# Residue replacements in a minibinder against a Rhizobium RES family protein

The target is a RES family NAD+ phosphorylase from Rhizobium, and the sequence used may represent one domain of it. Its site comprised helices and loops from near both ends of the chain, offering nonpolar, polar and charged side chains to a 66-residue helical minibinder.

Target sequence: MIQAHLFRITKEMYAQSLIELVSGAGGLRVAGRWHAKGSRVTYFASSRALGLLEHLVHLNIHPNETTLPLVAAHIEMPARFLSPEYTREITSTELYALDPHWRMPDSQTCLKIGATWYKDAAHLFLKVPSAVLPEESNLVLNSSHTAIGELIADASFSVTSISIDPRITAILDSNQIAKRGGL

Starting binder: SEEREFYEEQLTWNLPAAKQVYKIMLKEFSKVPGLSKEEIEKRASEVVQRKLAGSIKKQVDYLLNN

The two are predicted to dock like this:
């Protein structure tokens, strides 16, 4: 069976089990690029490296949040979940044609696409370019979709600790000092 | 508390999700020739337990002590 791989960089307490990982609890509380507040969605990156990069961007914006310890949650799922039956894909070409500024933090284009996908509930996943690195993809999971039980039943889950290179930590500390300095 | 509200929300999600997975696995294992009802139920429960490993017990323990 051909497998697909999904990754989420998060705190260990939010990655205790597969059912918990895919709950979309975060989307209920906080809006995101592809979802309105109150939507049960979970974001996954196509690689640990992409997930970590996006997490570091988030910490740079919200420096008061606890940075460590982090884990990489890893889902292996049958590749059929990436087929058009389960996944709606929005390509970079489509997205730039709709809005050349879609990468801006408050993109209404991205929000409208994601909210429509979630409300229609036609597809379990939305595959989109990363706003941080558009050559790479993220998957957004609609945890309210009727196929969620199929995904949980057929997928496997593992967790590894994330060790951040000290050179990256030094950059984060320098940026936090500059922000506290009121620059 | 914020931690209590988090665990209460997770139990609201975890139980229906676990029931959904259990129902799916009961159906799939019933297709396997030679399994008794008890064997089908045991295997379905074992799958669900793997999908929940540790999290429900931790959440219940927290709520019972807080």
């Amino acid at each position: 069976m051909i497998q697909a791989h999904l990754f989420r960089i998060t705190k260990e307490m939010y990655a205790q089990s597969l059912i918990e990982l895919v709950s979309g609890a975060g989307g209920l509380r906080v809006a995101g690029r592809w979802h309105a507040k109150g939507s049960r969605v979970t974001y996954f990156a196509s690689s640990r490296a992409l997930g970590l990069l996006e997490h570091l961007v988030h910490l740079n914006i919200h420096p008061n949040e606890t940075t460590l310890p982090l884990v990489a949650a890893h889902i292996e799922m049958p590749a059929r979940f990436l087929s058009p039956e389960y996944t709606r894909e929005i390509t970079s070409t489509e997205l730039y044609a709709l809005d050349p500024h879609w990468r801006m933090p408050d993109s209404q284009t991205c929000l409208k696409i994601g909210a429509t996908w979630y409300k229609d509930a036609a597809h379990l996943f939305l595959k989109v370019p990363s706003a941080v690195l558009p050559e790479e993809s993220n998957l957004v999971l609609n945890s309210s979709h009727t196929a969620i039980g199929e995904l949980i039943a057929d997928a496997s889950f593992s967790v590894t600790s994330i060790s951040i290179d000290p050179r990256i930590t030094a950059i984060l500390d320098s940026n936090q000092i500059a922000k506290r300095g009121g620059l | 508390s914020e931690e209590r509200e988090f665990y209460e929300e997770q139990l609201t999600w975890n139980l229906p999700a676990a029931k959904q997975v259990y129902k799916i696995m009961l159906k799939e294992f019933s297709k396997v020739p030679g399994l008794s009802k008890e064997e089908i139920e045991k295997r379905a429960s074992e799958v669900v337990q793997r999908k929940l490993a540790g999290s429900i017990k931790k959440q219940v323990d927290y709520l019972l002590n807080n």

All structures, contacts and effects on binding described here were predicted by computation, not measured. A script chose the replacements and applied each set to the running best. Target residues are labelled as such, and all others belong to the binder.

## F6E/E28R/K57E

In the starting design, F6 of the first helix rested against target M13 and Y14. Neither E28, further along that helix, nor K57, in the second, had a lasting partner. The variant outperformed the start in silico and became the running best.

R28 formed a salt bridge with target D154, despite lying near the like-charged target R80. E6 and E57 made no stable contacts. The new charge pair was a plausible source of the gain, although the three replacements were not separated.

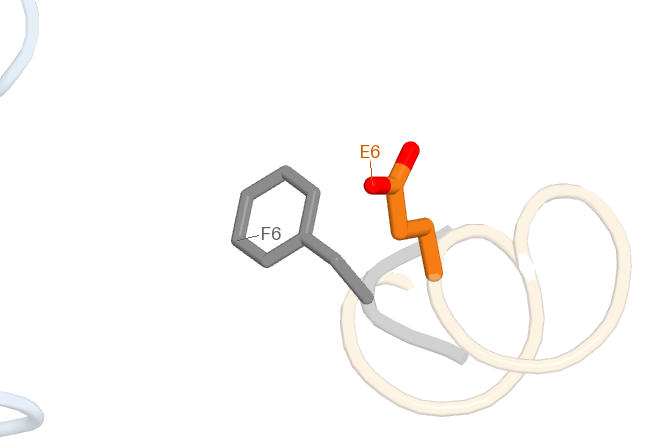
F6E, with the old binder laid onto the new pose and no target residue near enough to draw; close-ups show old side chains in gray, new ones in orange and target residues in blue. Each close-up shows one of several predicted models, with close polar atoms joined by dashes; the text goes by what most predictions agree on, which may be fewer bonds.

## Q10E/P16Q/S55P

In the running best, Q10 and P16 of the first helix and S55 of the second all lacked persistent target contacts. Replacing them gave a variant that outperformed it in silico, and all three changes were carried forward.

E10 paired with target R40, while Q16 and P55 found no regular partner. Elsewhere, E6 gained a salt bridge with target R29, and the hydrogen bond from W13 moved from the backbone of target I19 to that of target S143. K51 lost its backbone bonds to target L18 and I19. Acids facing the target arginines may have helped, but the rearrangement extended beyond any single replacement.

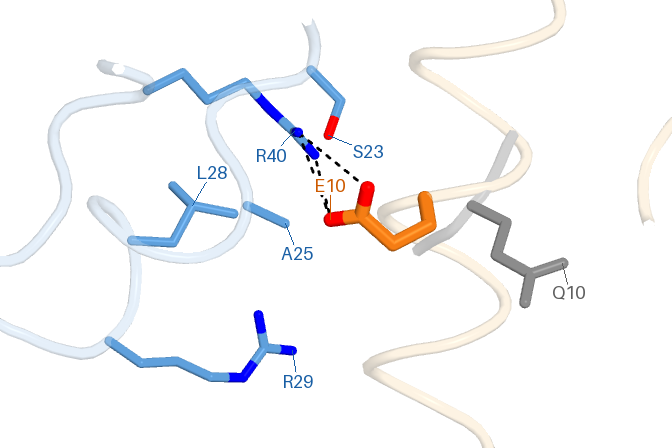
Q10E, with the old binder laid onto the new pose, beside target S23, A25, L28, R29 and R40.

## V21H/R28M

V21 lay against target G149 and I152, and R28 held the salt bridge to target D154. This variant underperformed in silico by a wide margin and was dropped.

The binder adopted a different pose, with H21 against target I61 and H62, and M28 against target P105. A larger, polar ring in place of valine, together with the loss of a charge pair, probably made the original placement less favorable.

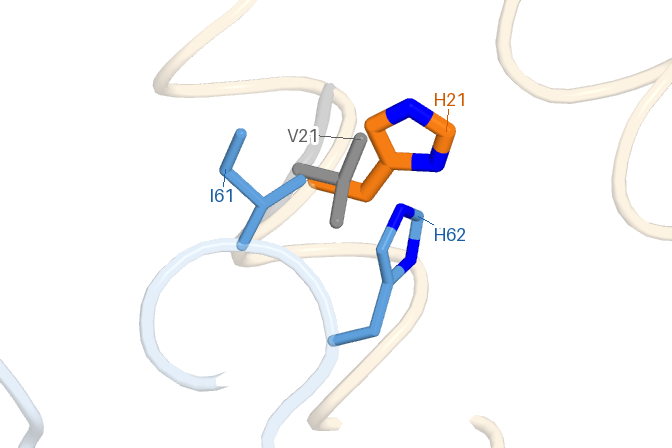
V21H, with the old binder laid onto the new pose, beside target I61 and H62.

## E6Y/A53S

E6 leaned on target R29 and formed a salt bridge with it, whereas A53 in the second helix had no consistent contact. In silico, the variant was about level with the running best, which stayed in place.

Y6 kept the packing against target R29 without the charge pair. S53 touched target Q16 and hydrogen-bonded to target E20, while N14 and K51 gained contacts with target I19. Either these additions offset the lost salt bridge, or that bridge contributed little.

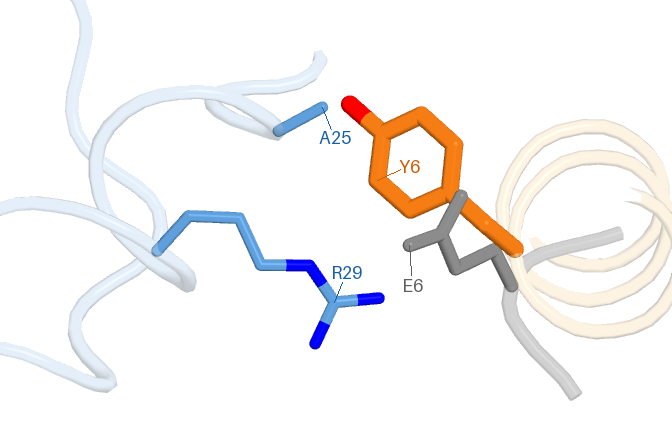
E6Y beside target A25 and R29.

## E6S/K51V/L52N

E6 was paired with target R29. In the second helix, K51 lay across target I152 and A153 and hydrogen-bonded to the backbone of target A155, while L52 covered target I19. The replacements underperformed in silico and were not kept.

The pose shifted. S6 only grazed target R29, and N52 scarcely reached target S17 and I19. V51 packed against target L18, I19 and I152 and made backbone bonds to the first two, while E10 switched from target R40 to R29. The new contacts apparently did not make up for the lost lysine bond and weaker nonpolar cover at position 52.

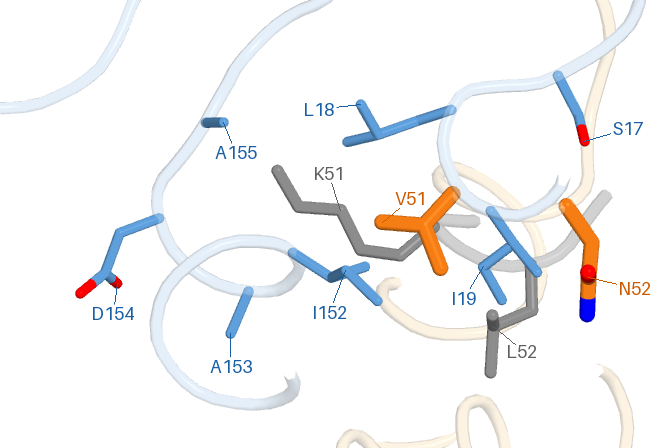
K51V/L52N beside target S17, L18, I19, I152, A153, D154 and A155.

## E9K/E10D/I24L

Along the first helix, E9 brushed target L28, R29 and R40, E10 paired with target R40, and I24 sat against target G149 and E150. The variant performed about the same in silico, leaving the running best unchanged.

D10 preserved the salt bridge, K9 made a backbone hydrogen bond to target R40, and L24 retained contact with target E150. Two replacements were conservative, and the charge reversal fell on a residue that had hardly engaged the target, which may explain the tolerance.

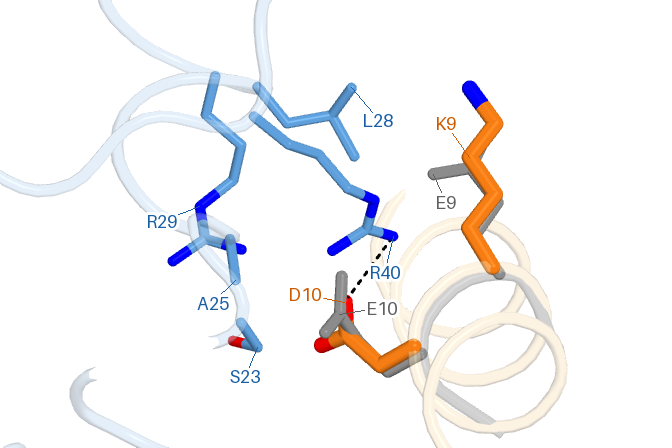
E9K/E10D beside target S23, A25, L28, R29 and R40.

## Q20E/K51Q

Q20 rested on target G149 and hydrogen-bonded to its backbone, while K51 bonded to the backbone of target A155. With both replaced, the design underperformed heavily in silico and was discarded.

E20 of the binder made only glancing contact with target I148 and G149. Q51 bonded to the backbone of target I152 but lost the lysine's packing. Backbone carbonyls need hydrogen-bond donors, which glutamate normally cannot supply, and glutamine is shorter than lysine and uncharged. Either change could have been costly.

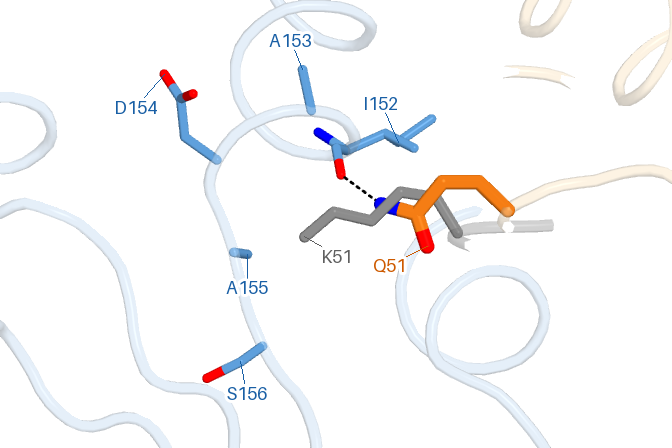
K51Q beside target I152, A153, D154, A155 and S156.

## W13F/V21I/K51F

W13 sat among target I19, V22, S23, R40, S143 and I148, hydrogen-bonding to the backbone of target S143. V21 touched target G149 and I152, and K51 reached target I152, A153 and A155. The variant greatly underperformed the running best in silico and was set aside.

F13 and I21 kept their predecessors' packing partners, but F51 touched only target I152, and E10 lost its salt bridge. Phenylalanine has no side-chain donor, so the bonds to the target backbone disappeared at both 13 and 51. Packing alone seemed a poor substitute.

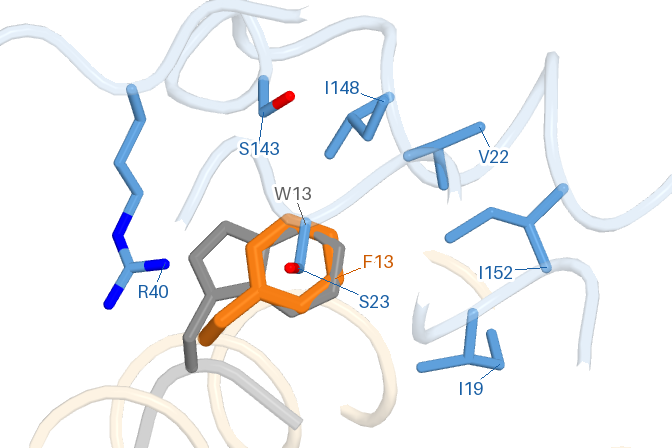
W13F beside target I19, V22, S23, R40, S143, I148 and I152.

## E6D/E10L/K51M

E6 and E10 formed salt bridges with target R29 and R40, respectively, and K51 donated a hydrogen bond to the backbone of target A155. In silico, this combination underperformed by a large amount, so it was not retained.

D6 kept its salt bridge, and E2 also paired with target R29. L10 lay against target A25 with no charge pair, while M51 contacted only target I152. Methionine resembles lysine's flexible stem but lacks its charged tip, suggesting that the tip mattered, though the loss at position 10 may have contributed.

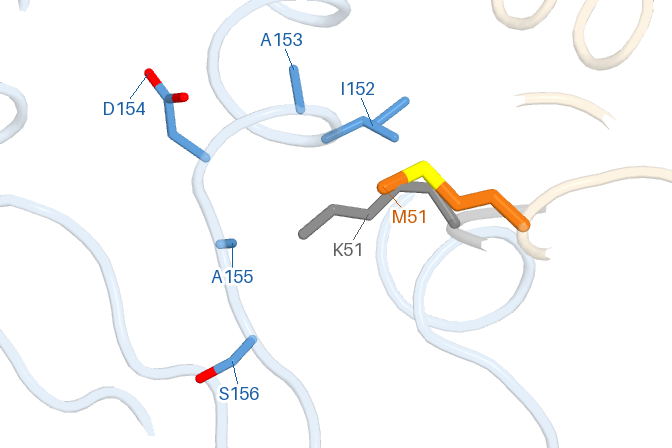
K51M beside target I152, A153, D154, A155 and S156.

## E9R/E10K/L52F

E9 had only fleeting contacts, E10 was paired with target R40, and L52 rested on target I19. The result was roughly a tie in silico, and the running best was kept.

R9 made a backbone hydrogen bond to target R40, which K10 hardly touched. F52 spread across target I19 and I152, while W13 lost contact with target I19 and I148. The salt bridge at position 10 was thus dispensable in this combination, perhaps because the other new contacts compensated.

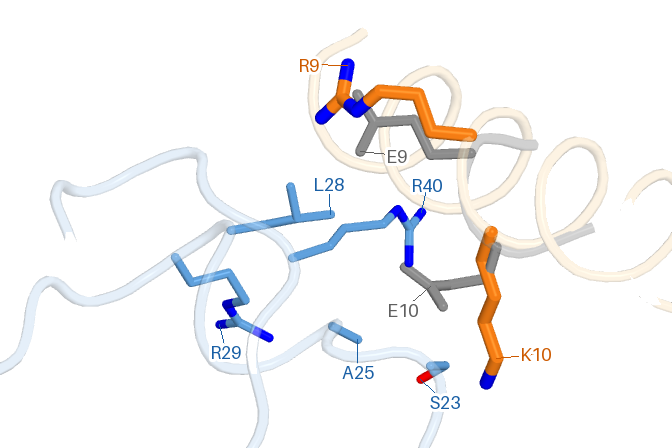
E9R/E10K beside target S23, A25, L28, R29 and R40.

## N14T/G54P

N14 in the first helix just skimmed target I19, and G54 in the second had no stable partner. This pair outperformed the running best in silico and took its place.

T14 still only skimmed target I19, and P54 made no lasting contact, so their own contacts did not explain the gain. However, K58 acquired a salt bridge with target E20. Replacing flexible glycine with proline may have restrained the backbone in a way that favored this pairing.

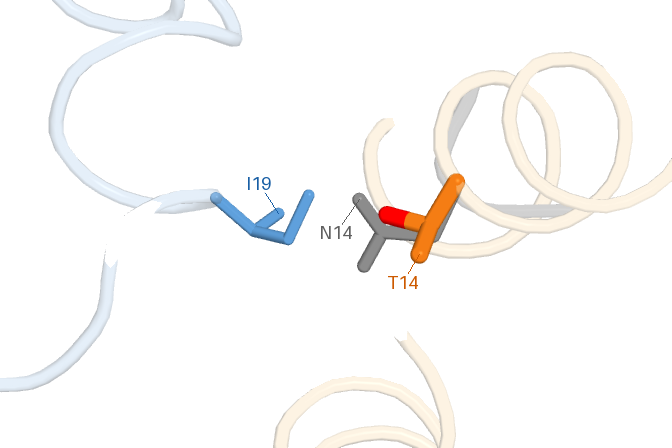
N14T beside target I19.

## E9I/E10V/L52V

In the updated running best, E9 lay against target L28, E10 touched target A25 and paired with target R40, and L52 covered target I19. The variant underperformed in silico and was not adopted.

I9 made a backbone hydrogen bond to target R40, but V10 had only marginal contacts. V52 still touched target I19, while K51 lost its packing on target I152. Since the salt bridge had been expendable before, smaller size at 52 or the low helix propensity of β-branched residues may have added to the cost.

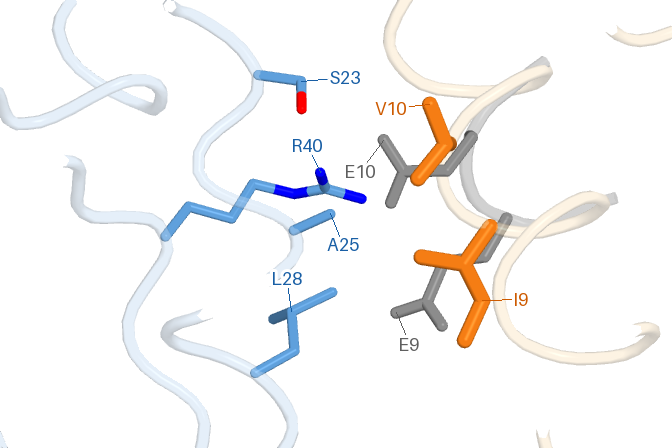
E9I/E10V beside target S23, A25, L28 and R40.

## W13Y/T14F/L52Y

W13 contacted target V22, S23, R40, S143 and I148. T14 grazed target I19, and L52 packed against it. These aromatic replacements underperformed in silico, and the running best stood.

Y13 kept the bond to the backbone of target S143 but no longer reached target V22 or I148. F14 and Y52 both lay against target I19 and E20, with F14 also touching target S23. V21 and K51 gained contacts, but P55 left target I19 and K58 lost its salt bridge. The smaller ring at 13 and crowding near target E20 were both plausible causes.

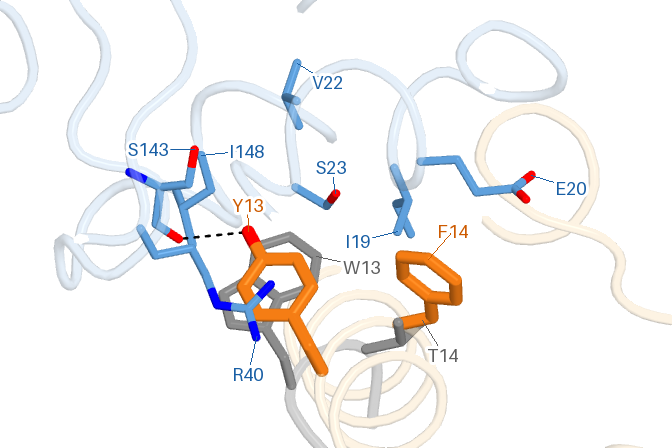
W13Y/T14F beside target I19, E20, V22, S23, R40, S143 and I148.

## E9V/R28Q/K51F

E9 touched target L28, R28 paired with target D154, and K51 hydrogen-bonded to the backbones of target I152, A153 and A155. A steep drop followed in silico: the variant underperformed and was left behind.

V9 made a backbone hydrogen bond to target R40, but Q28 only brushed target D154, and F51 only brushed target I19. E6 also lost its salt bridge, and W13 its contact with target I148. Removing both positive charges from this region probably cost the binder its hold there.

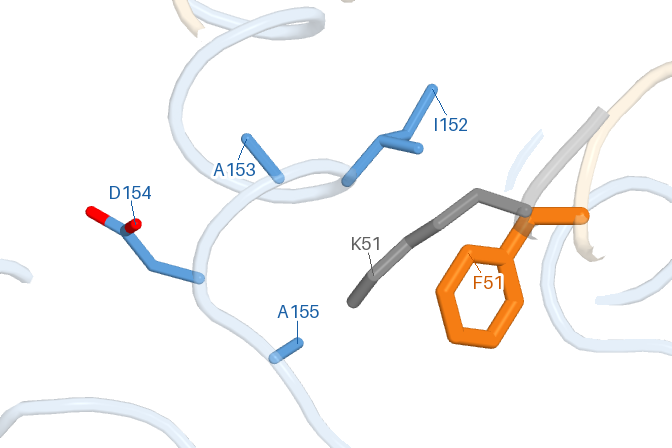
K51F beside target I152, A153, D154 and A155.

## E10D/R28F

E10 rested on target A25 and paired with target R40, while R28 bridged to target D154. Against the running best, the variant underperformed in silico and was not taken forward.

D10 formed salt bridges with target R29 and R40. F28 found no steady partner, and K51 lost its packing on target A153. Because E10D had appeared earlier in a variant with no net change, R28F was the likelier cause.

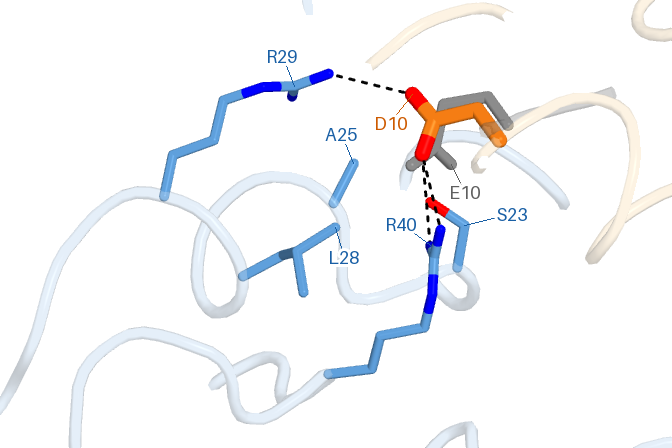
E10D beside target S23, A25, L28, R29 and R40.

## The best design and what the target favors

The best design came from N14T/G54P and also carried F6E/E28R/K57E and Q10E/P16Q/S55P. It far outperformed the start in silico, and its interface was predicted with confidence.

Final binder: SEEREEYEEELTWTLQAAKQVYKIMLKRFSKVPGLSKEEIEKRASEVVQRKLAPPIEKQVDYLLNN

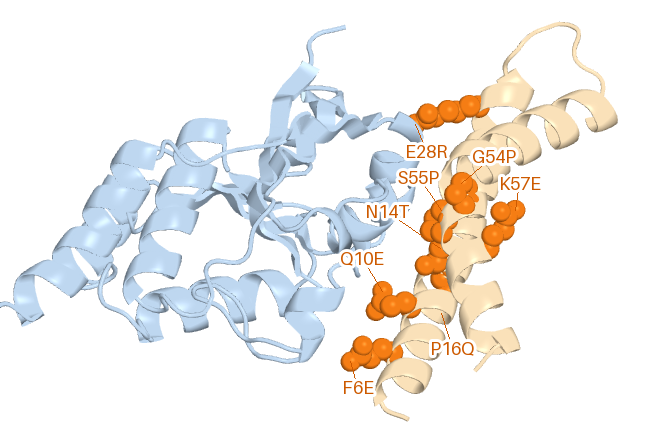
The whole final complex, with the target in pale blue, the binder in pale orange and side chains that differ from the start as orange spheres.

The predictions favored lysine at 51, donating hydrogen bonds to the target backbone at I152, A153 and A155, and arginine at 28, facing target D154. Every variant that replaced either one underperformed, though always alongside other changes. They also favored tryptophan at 13, which combined broad packing with a bond to the backbone of target S143. Near target G149, the preferred arrangement was a donor such as glutamine at 20, with aliphatic side chains at 21 and 24.

Position 52 appeared to suit leucine or phenylalanine over target I19. Prolines at 54 and 55 accompanied gains, and K58 paired with target E20. Acids at 6 and 10 complemented target R29 and R40, but these positions and position 9 tolerated more variation.

On this computed evidence, the changes to avoid were uncharged residues at 28 or 51, smaller rings at 13, an acid at 20, histidine at 21, and small or polar residues at 52.